The target, a DUF721 domain-containing protein from Gammaproteobacteria, poses a problem of mixed chemistry. Its binding site, built from helices and short loops, sets hydrocarbon and aromatic side chains among lysines, amides and backbone groups. A binder must cover the oily parts without leaving polar groups deprived of partners.

Target sequence: MKHISEVLKNNLSNFKNISESLDKKTIILKSLKKNMGDLGQHITAAYLEKNNTLIIESINSEASSRIRFEELRIKKICEQLGFVPKKIKCLVKQGY

Starting binder, a nanobody (VHH): QVQLQESGGGLVQAGGSLRLSCAASRSLAGVNFTNWYRQPPGMQRELVATIVNLGTTVYADSVKGRFTISRDRARNTVYLQMNSLKPEDTGVYYCNAIRRNLRTGRVYDYWGQGTQVTVSS

Predicted complex (target, then binder):
């Protein structure tokens, strides 16, 4: 039998450190770009804020408006990534 | 409970290839992420590659273009194809699976025992 008790203890005690080692912003962004067709090309950033709001930044207001209509598709993608955002907020990337 | 077992490590010359396997004791369908980490001699464990349930893959910059993570859902197995190996790739390679319970927010983190990869110059 492998050392299941040691693995479980490490999982619980190191949860925050291991979770922080994952490149969550990159995973979220790539998953949205891969699974949202042509609209995905207009997403420039995606990240989860502390209040469980998913921020999606896009290149312009047209893309931002189109993304707002995809809320159910975005939530399904998030569920596959292990979270359910409370709110999705679509922004145009500053400096454009 | 998910048990993970790595295999496929060994000694290989620089420029060579290896394929690592991570066999899971049960379906990975509820697992959000499956990762490969490596621990070089005398160094901390570092993330090498990630595959998410949706199929999205992410790689460390040091292995992009050389390593490919993939999976066989029917065999509950995740692979790491390592090409163009360098001495710097030497280390113990660990398979890791992460599942988050969406209702409670609790995270479960499973690790294999590791498999040694040694790349000689």
């Amino acid at each position: 039998m492998k050392h299941i008790s040691e693995v479980l203890k490490n999982n619980l005690s190191n949860f925050k450190n291991i979770s922080e080692s994952l490149d969550k912003k990159t995973i979220i962004l790539k998953s949205l770009k891969k699974n949202m067709g042509d609209l995905g090309q207009h997403i420039t950033a995606a990240y989860l804020e502390k209040n469980n709001t998913l921020i999606i930044e896009s290149i312009n207001s047209e893309a931002s408006s189109r993304i707002r209509f995809e809320e159910l598709r975005i939530k399904k993608i998030c569920e596959q990534l292990g979270f359910v955002p409370k709110k999705i907020k679509c922004l145009v990337k500053q400096g454009y | 409970q998910v048990q993970l077992q790595e295999s496929g490590g060994g000694l290989v010359q620089a420029g060579g290839s290896l394929r690592l396997s991570c066999a899971a004791s049960r379906s990975l369908a509820g697992v959000n992420f499956t990762n490969w980490y490596r621990q070089p001699p005398g160094m901390q464990r570092e993330l090498v590659a990630t595959i998410v349930n949706l199929g999205t893959t992410v790689y460390a910059d040091s292995v992009k273009g050389r390593f490919t993570i993939s999976r066989d859902r029917a065999r509950n197995t995740v692979y790491l194809q390592m090409n163009s190996l360098k001495p710097e790739d030497t280390g113990v390679y660990y398979c890791n699976a992460i599942r988050r319970n969406l209702r409670t927010g609790r995270v479960y983190d499973y690790w294999g025992q590791g498999t040694q990869v040694t790349v000689s110059s």

Numbering runs sequentially along each chain and follows no antibody scheme. Each variant is made from the working design, the best one so far. All structures and binding effects here come from computation rather than measurement.

## F33V

Binder F33, in CDR1, rests against target L22, I27 and L81. F33V: a worse binder, by prediction. The variant has no reliable modelled pose, so its contacts are unknown. Valine is probably too short to span a hydrophobic patch that an aromatic ring can cover.

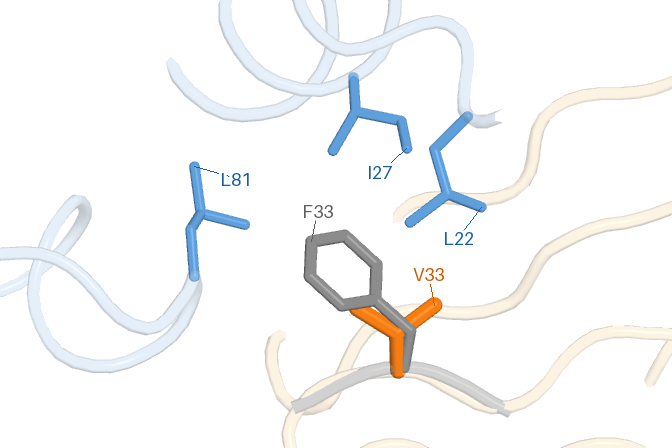
F33V laid onto the earlier pose near target L22, I27 and L81, with the old side chain gray, the new one orange and target residues blue. Throughout, dashed lines are the polar contacts of just the one model drawn; the text counts only contacts that most of the models share.

## V52L

Binder V52, in CDR2, touches target L81. Predicted binding after V52L is far worse than that of the working design, and no dependable pose emerges. Leucine is longer and branches farther from the backbone, which may be a poor shape for the space available.

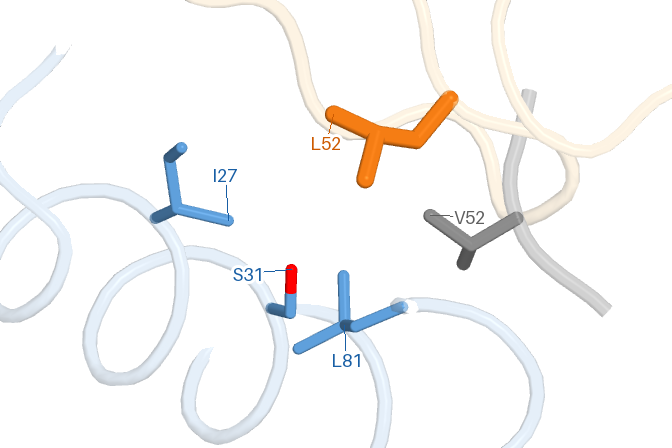
V52L with target I27, S31 and L81.

## L54Y

Binder L54, also in CDR2, lies against target I77 and Q80. Put simply, L54Y is expected to make this binder stick to the target less tightly. Its placement becomes uncertain. A long, flat phenol may be unable to settle where leucine's branched tip does.

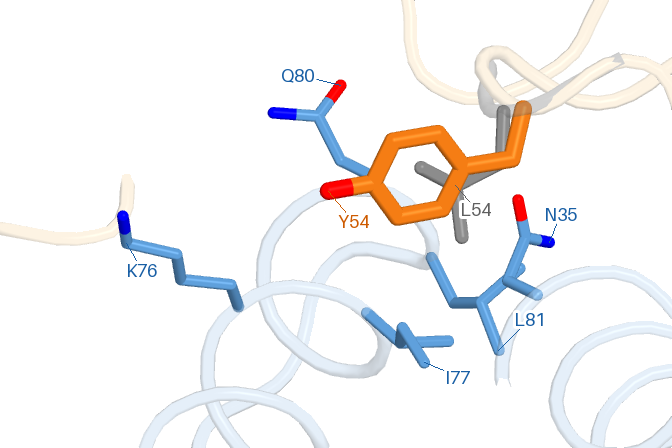
L54Y with target N35, K76, I77, Q80 and L81.

## G55K

The backbone of binder G55, in CDR2, forms a hydrogen bond with target K34. G55K: a worse binder in the prediction. No trustworthy pose is found. Glycine permits backbone angles that other residues resist, and the loop may need that freedom; a positive charge near the target's lysine could add to the cost.

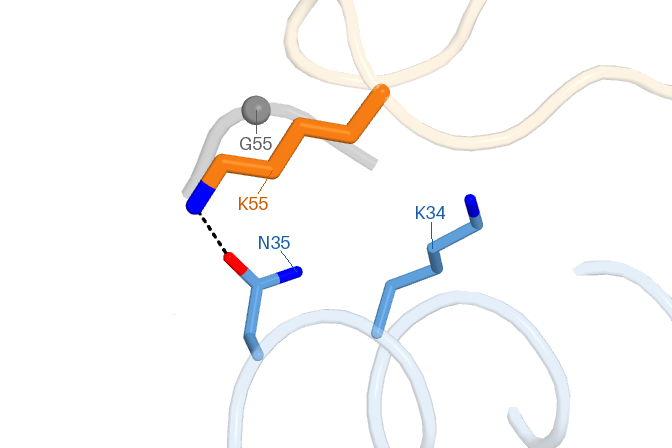
G55K with target K34 and N35.

## R100N

Binder R100, in CDR3, touches target G82. Computed binding after R100N is far better than before, and this variant becomes the working design.

The pose shifts. N100 forms hydrogen bonds with the backbone of target N11 and G82, and both touches and bonds to target N14. Binder L102 now meets target N11 and bonds to it through its own backbone, while the backbone of binder G105 bonds to target N14. A short, neutral amide can both donate and accept hydrogen bonds, and it probably lets CDR3 settle where the long, charged arginine could not.

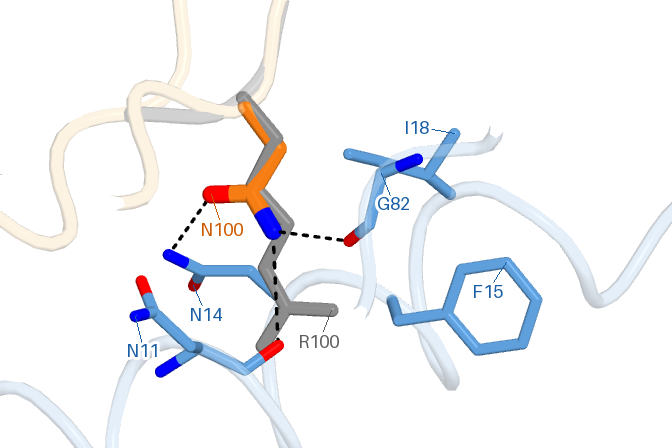
R100N with target N11, N14, F15, I18 and G82, the old binder laid onto the new pose.

## I98V

In the shifted pose, binder I98 of CDR3 leans on target I18. I98V is predicted to make the binder hold the target far less tightly. V98 keeps no consistent contact. Binder F33 gains target F15 but loses I27, and binder N100 loses its bonds to target N11 and N14. Removing one carbon apparently leaves the side chain short of its partner and unsettles its neighbors.

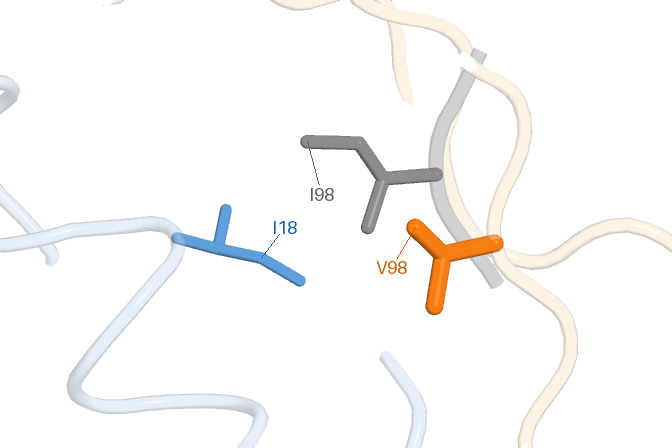
I98V with target I18.

## V58A

Binder V58, in CDR2, now touches target I27. V58A: a much worse binder, as modelled.

A58 still reaches target I27 and adds L22, which binder T50 also meets. CDR1 trades contacts: binder F33 leaves target L22 and I27 for F15, and binder N32 leaves target L81 and bonds to the backbone of E79. The gains make the result hard to read from contacts alone, but valine's bulk may help seat the aromatic ring on its patch.

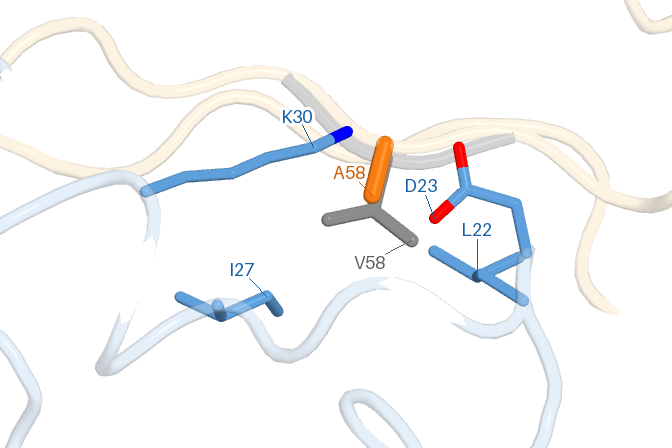
V58A with target L22, D23, I27 and K30, the old binder laid onto the new pose.

## I98L

Binder I98 has target I18 as its partner. Predicted binding after I98L is better than that of the working design, and the replacement is carried forward alongside R100N. L98 keeps the contact with target I18, and binder F33 adds target F15. Leucine has isoleucine's size with the branch farther out, so it plausibly retains the reach that valine lacks while fitting more comfortably.

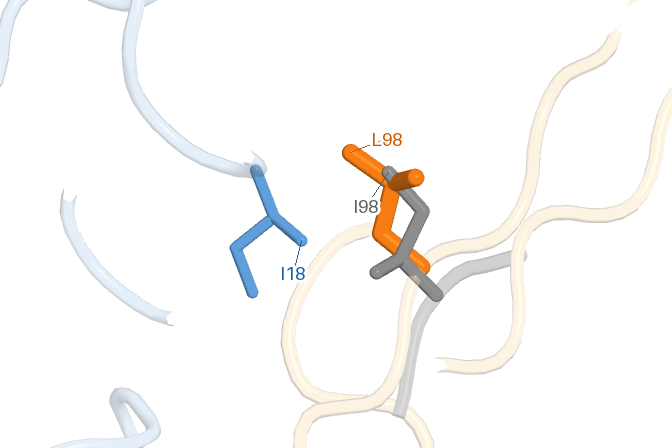
I98L with target I18.

## L54P

Binder L54 sits against target I77 and Q80. In plain terms, L54P is expected to loosen the binder's grip greatly. The model cannot place the variant with confidence. Proline shortens the side chain and constrains the backbone; together with the tyrosine result, this suggests that leucine's particular shape matters here.

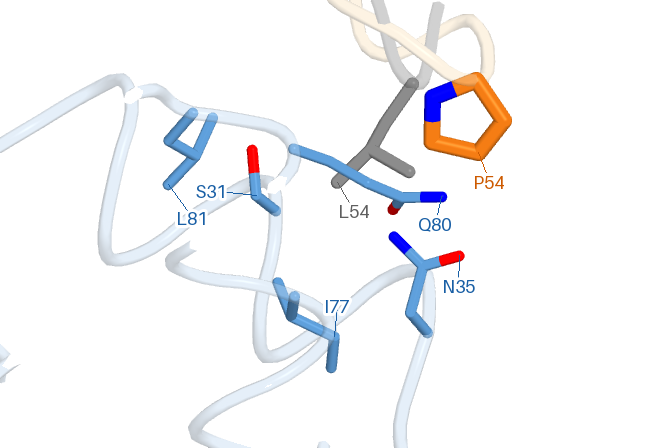
L54P with target S31, N35, I77, Q80 and L81.

## V107D

Binder V107, in CDR3, touches target N14 and I18. V107D: a far worse binder, by computation.

The pose moves, and D107 finds no lasting partner. Binder F33 and L98 both lose target I18, and binder N100 loses its bond to target N14, although F33 picks up target L81 and N100 picks up G82. A carboxylate is costly to strip of water and gains little beside isoleucine, which probably breaks up the hydrophobic cluster.

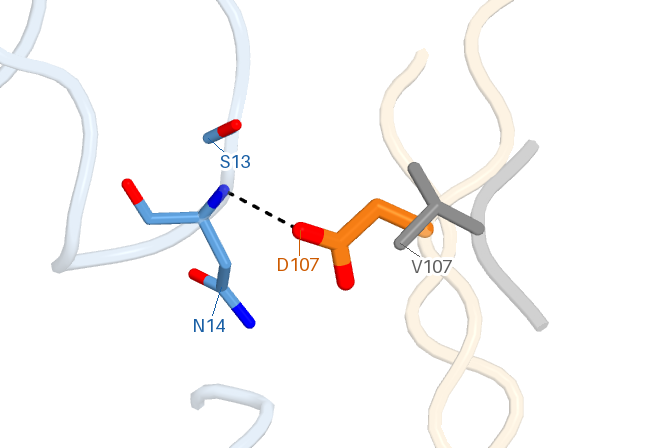
V107D with target S13 and N14, the old binder laid onto the new pose.

## F33Y

Binder F33 now covers target F15, I18, L22 and I27. Modelled binding after F33Y is on par with that of the working design, which keeps phenylalanine. Y33 retains target L22 and I27, gives up F15 and I18, and touches L81 while hydrogen bonding to its backbone. The large ring seems to preserve the essential coverage, with gains and losses roughly cancelling.

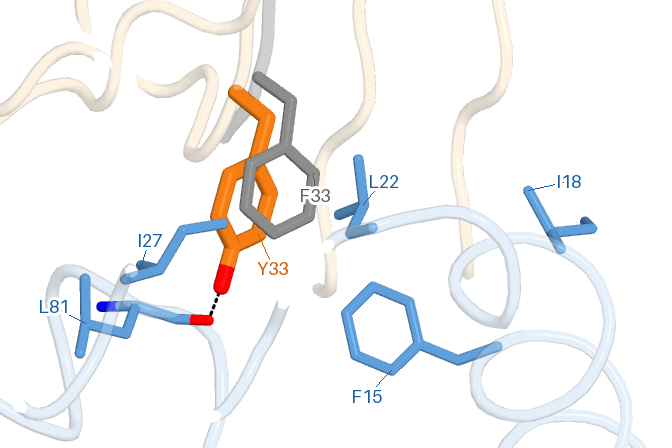
F33Y with target F15, I18, L22, I27 and L81.

## L98N

Binder L98 rests on target I18. Put simply, L98N is predicted to make the binder stick far less tightly. N98 makes no persistent contact, and binder F33 loses target L22, though binder N32 gains a bond to the backbone of target E79. Asparagine resembles leucine in outline but is polar, so this position appears to need hydrocarbon character as well as reach.

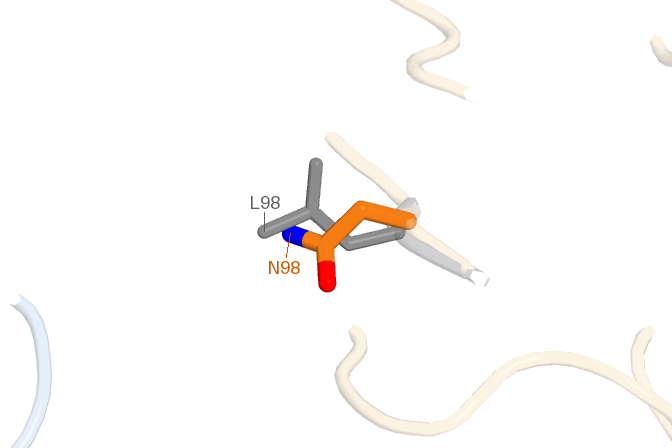
L98N, the old binder laid onto the new pose, with no target residue close enough to be drawn.

## G55L

Binder G55 bonds to target K34 through its backbone. G55L: a much worse binder, according to the prediction. No convincing pose results. Leucine is uncharged, so repulsion cannot be the whole explanation at this position; crowding or backbone strain would account for both lysine and leucine.

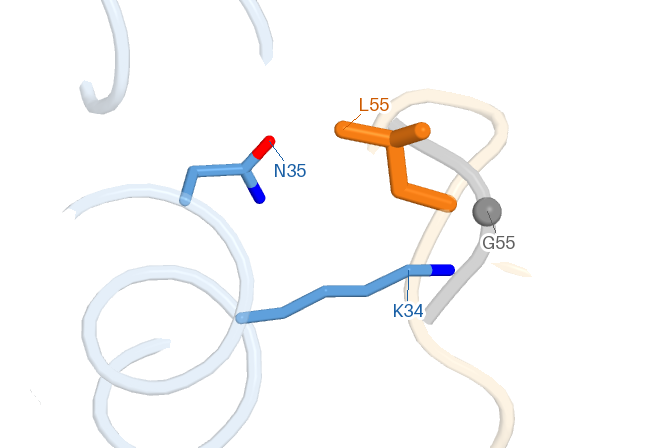
G55L laid onto the earlier pose, with target K34 and N35.

## F33H

The ring of binder F33 spans target F15, I18, L22 and I27. Computed binding after F33H falls far below that of the working design.

H33 forms a hydrogen bond with the backbone of target L81 but loses the hydrophobic contacts. Binder N32 gains target G82, and binder L54 gains target L81. Tyrosine bonds to the same backbone while keeping part of the patch covered, which suggests that a large, mostly nonpolar ring matters more than the bond.

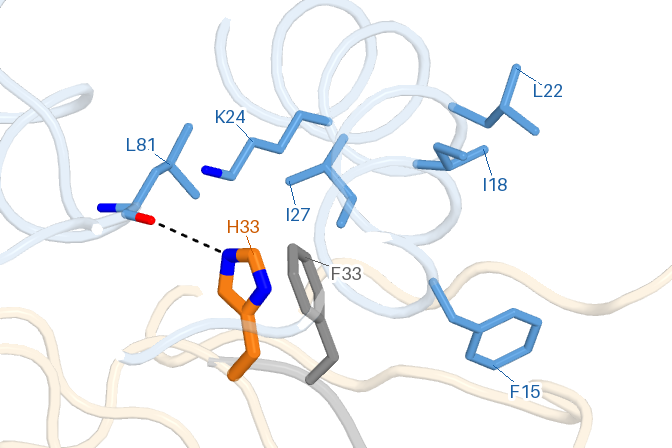
F33H with target F15, I18, L22, K24, I27 and L81.

## L102F

Binder L102, in CDR3, touches target N11, E79, G82 and F83, and its backbone bonds to N11. L102F is expected to make the binder cling far less tightly.

F102 keeps target N11 and E79 and adds V84, but loses G82, F83 and the backbone bond. Binder N100 also loses its bond to target N14. The rigid ring probably cannot nestle against the target's loop as leucine does, and so displaces the neighboring polar groups.

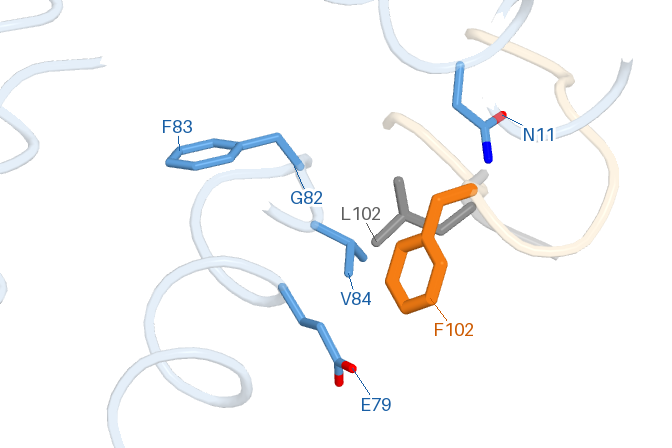
L102F with target N11, E79, G82, F83 and V84.

## G55F

Binder G55 meets target K34 through a backbone hydrogen bond. G55F: a far worse binder, as computed. The pose is again unresolved. Charged, aliphatic and aromatic replacements all fare poorly, implying that glycine's small size or backbone freedom is what counts.

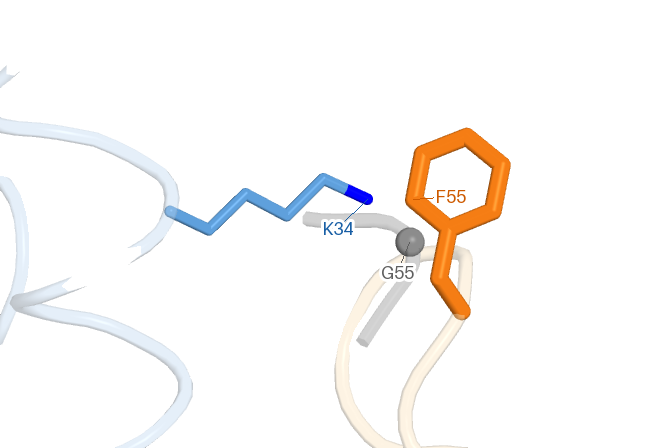
G55F with target K34.

## V52T

Binder V52 now touches target I27 and L81. Predicted binding after V52T is better than that of the working design, and the replacement is kept.

T52 retains only target L81. Binder N32 gains target F15 and G82, binder F33 exchanges target I18 for L81, and binder N100 parts from target N14. The new hydroxyl shows no hydrogen bond to the target, and the contacts do not clearly explain the gain. Threonine does preserve valine's compact, branched shape, which leucine abandons.

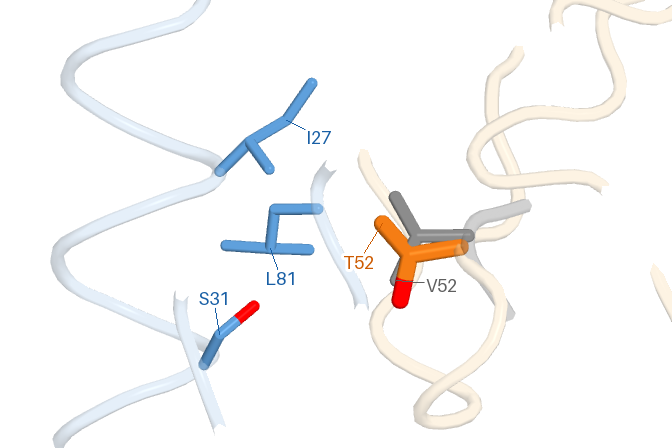
V52T with target I27, S31 and L81.

## The design and the site

The best design overall carries V52T+I98L+R100N. It is predicted to bind far better than the starting nanobody, with a confidently modelled interface.

Final sequence: QVQLQESGGGLVQAGGSLRLSCAASRSLAGVNFTNWYRQPPGMQRELVATITNLGTTVYADSVKGRFTISRDRARNTVYLQMNSLKPEDTGVYYCNALRNNLRTGRVYDYWGQGTQVTVSS

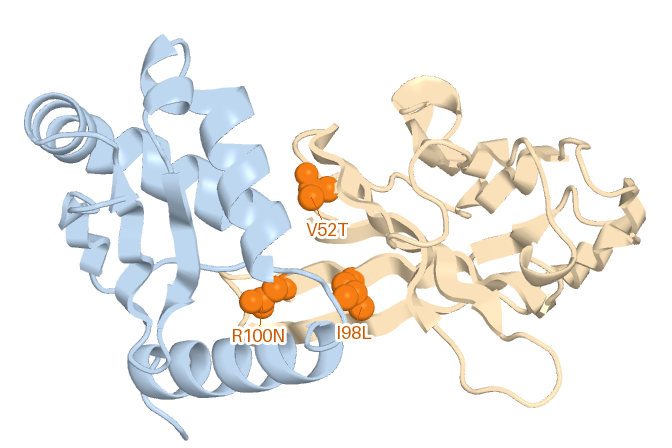
The whole final complex, with the target pale blue, the binder pale orange and side chains that differ from the start as orange spheres.

The predictions favor a hydrophobic center with polar contacts around it. Binder position 33 needs a large aromatic ring, phenylalanine or tyrosine, over target L22, I27 and L81. Leucine at binder 98 and valine at 107 cover target F15 and I18. Leucine also suits binder 54, against target I77, Q80 and L81, and binder 102, against the target loop at G82 and F83, while valine suits binder 58 beside target I27.

At binder 100, the predictions prefer a short amide that bonds to target N11 and the backbone of G82. Binder 52 does best with a compact, branched side chain, threonine ahead of valine, and binder 55 with glycine. Hydrogen bonds from binder N32, Y37, N53, T56 and T57 to target Q80, S21, S31 and K30 complete the modelled interface, though those binder positions remain untested.

The changes to avoid, by these predictions, are smaller side chains at binder 33, 58 or 98, histidine at 33, and polar or charged groups facing target I18. Added bulk at binder 52, 54, 55 or 102 is also disfavored, as is proline at 54.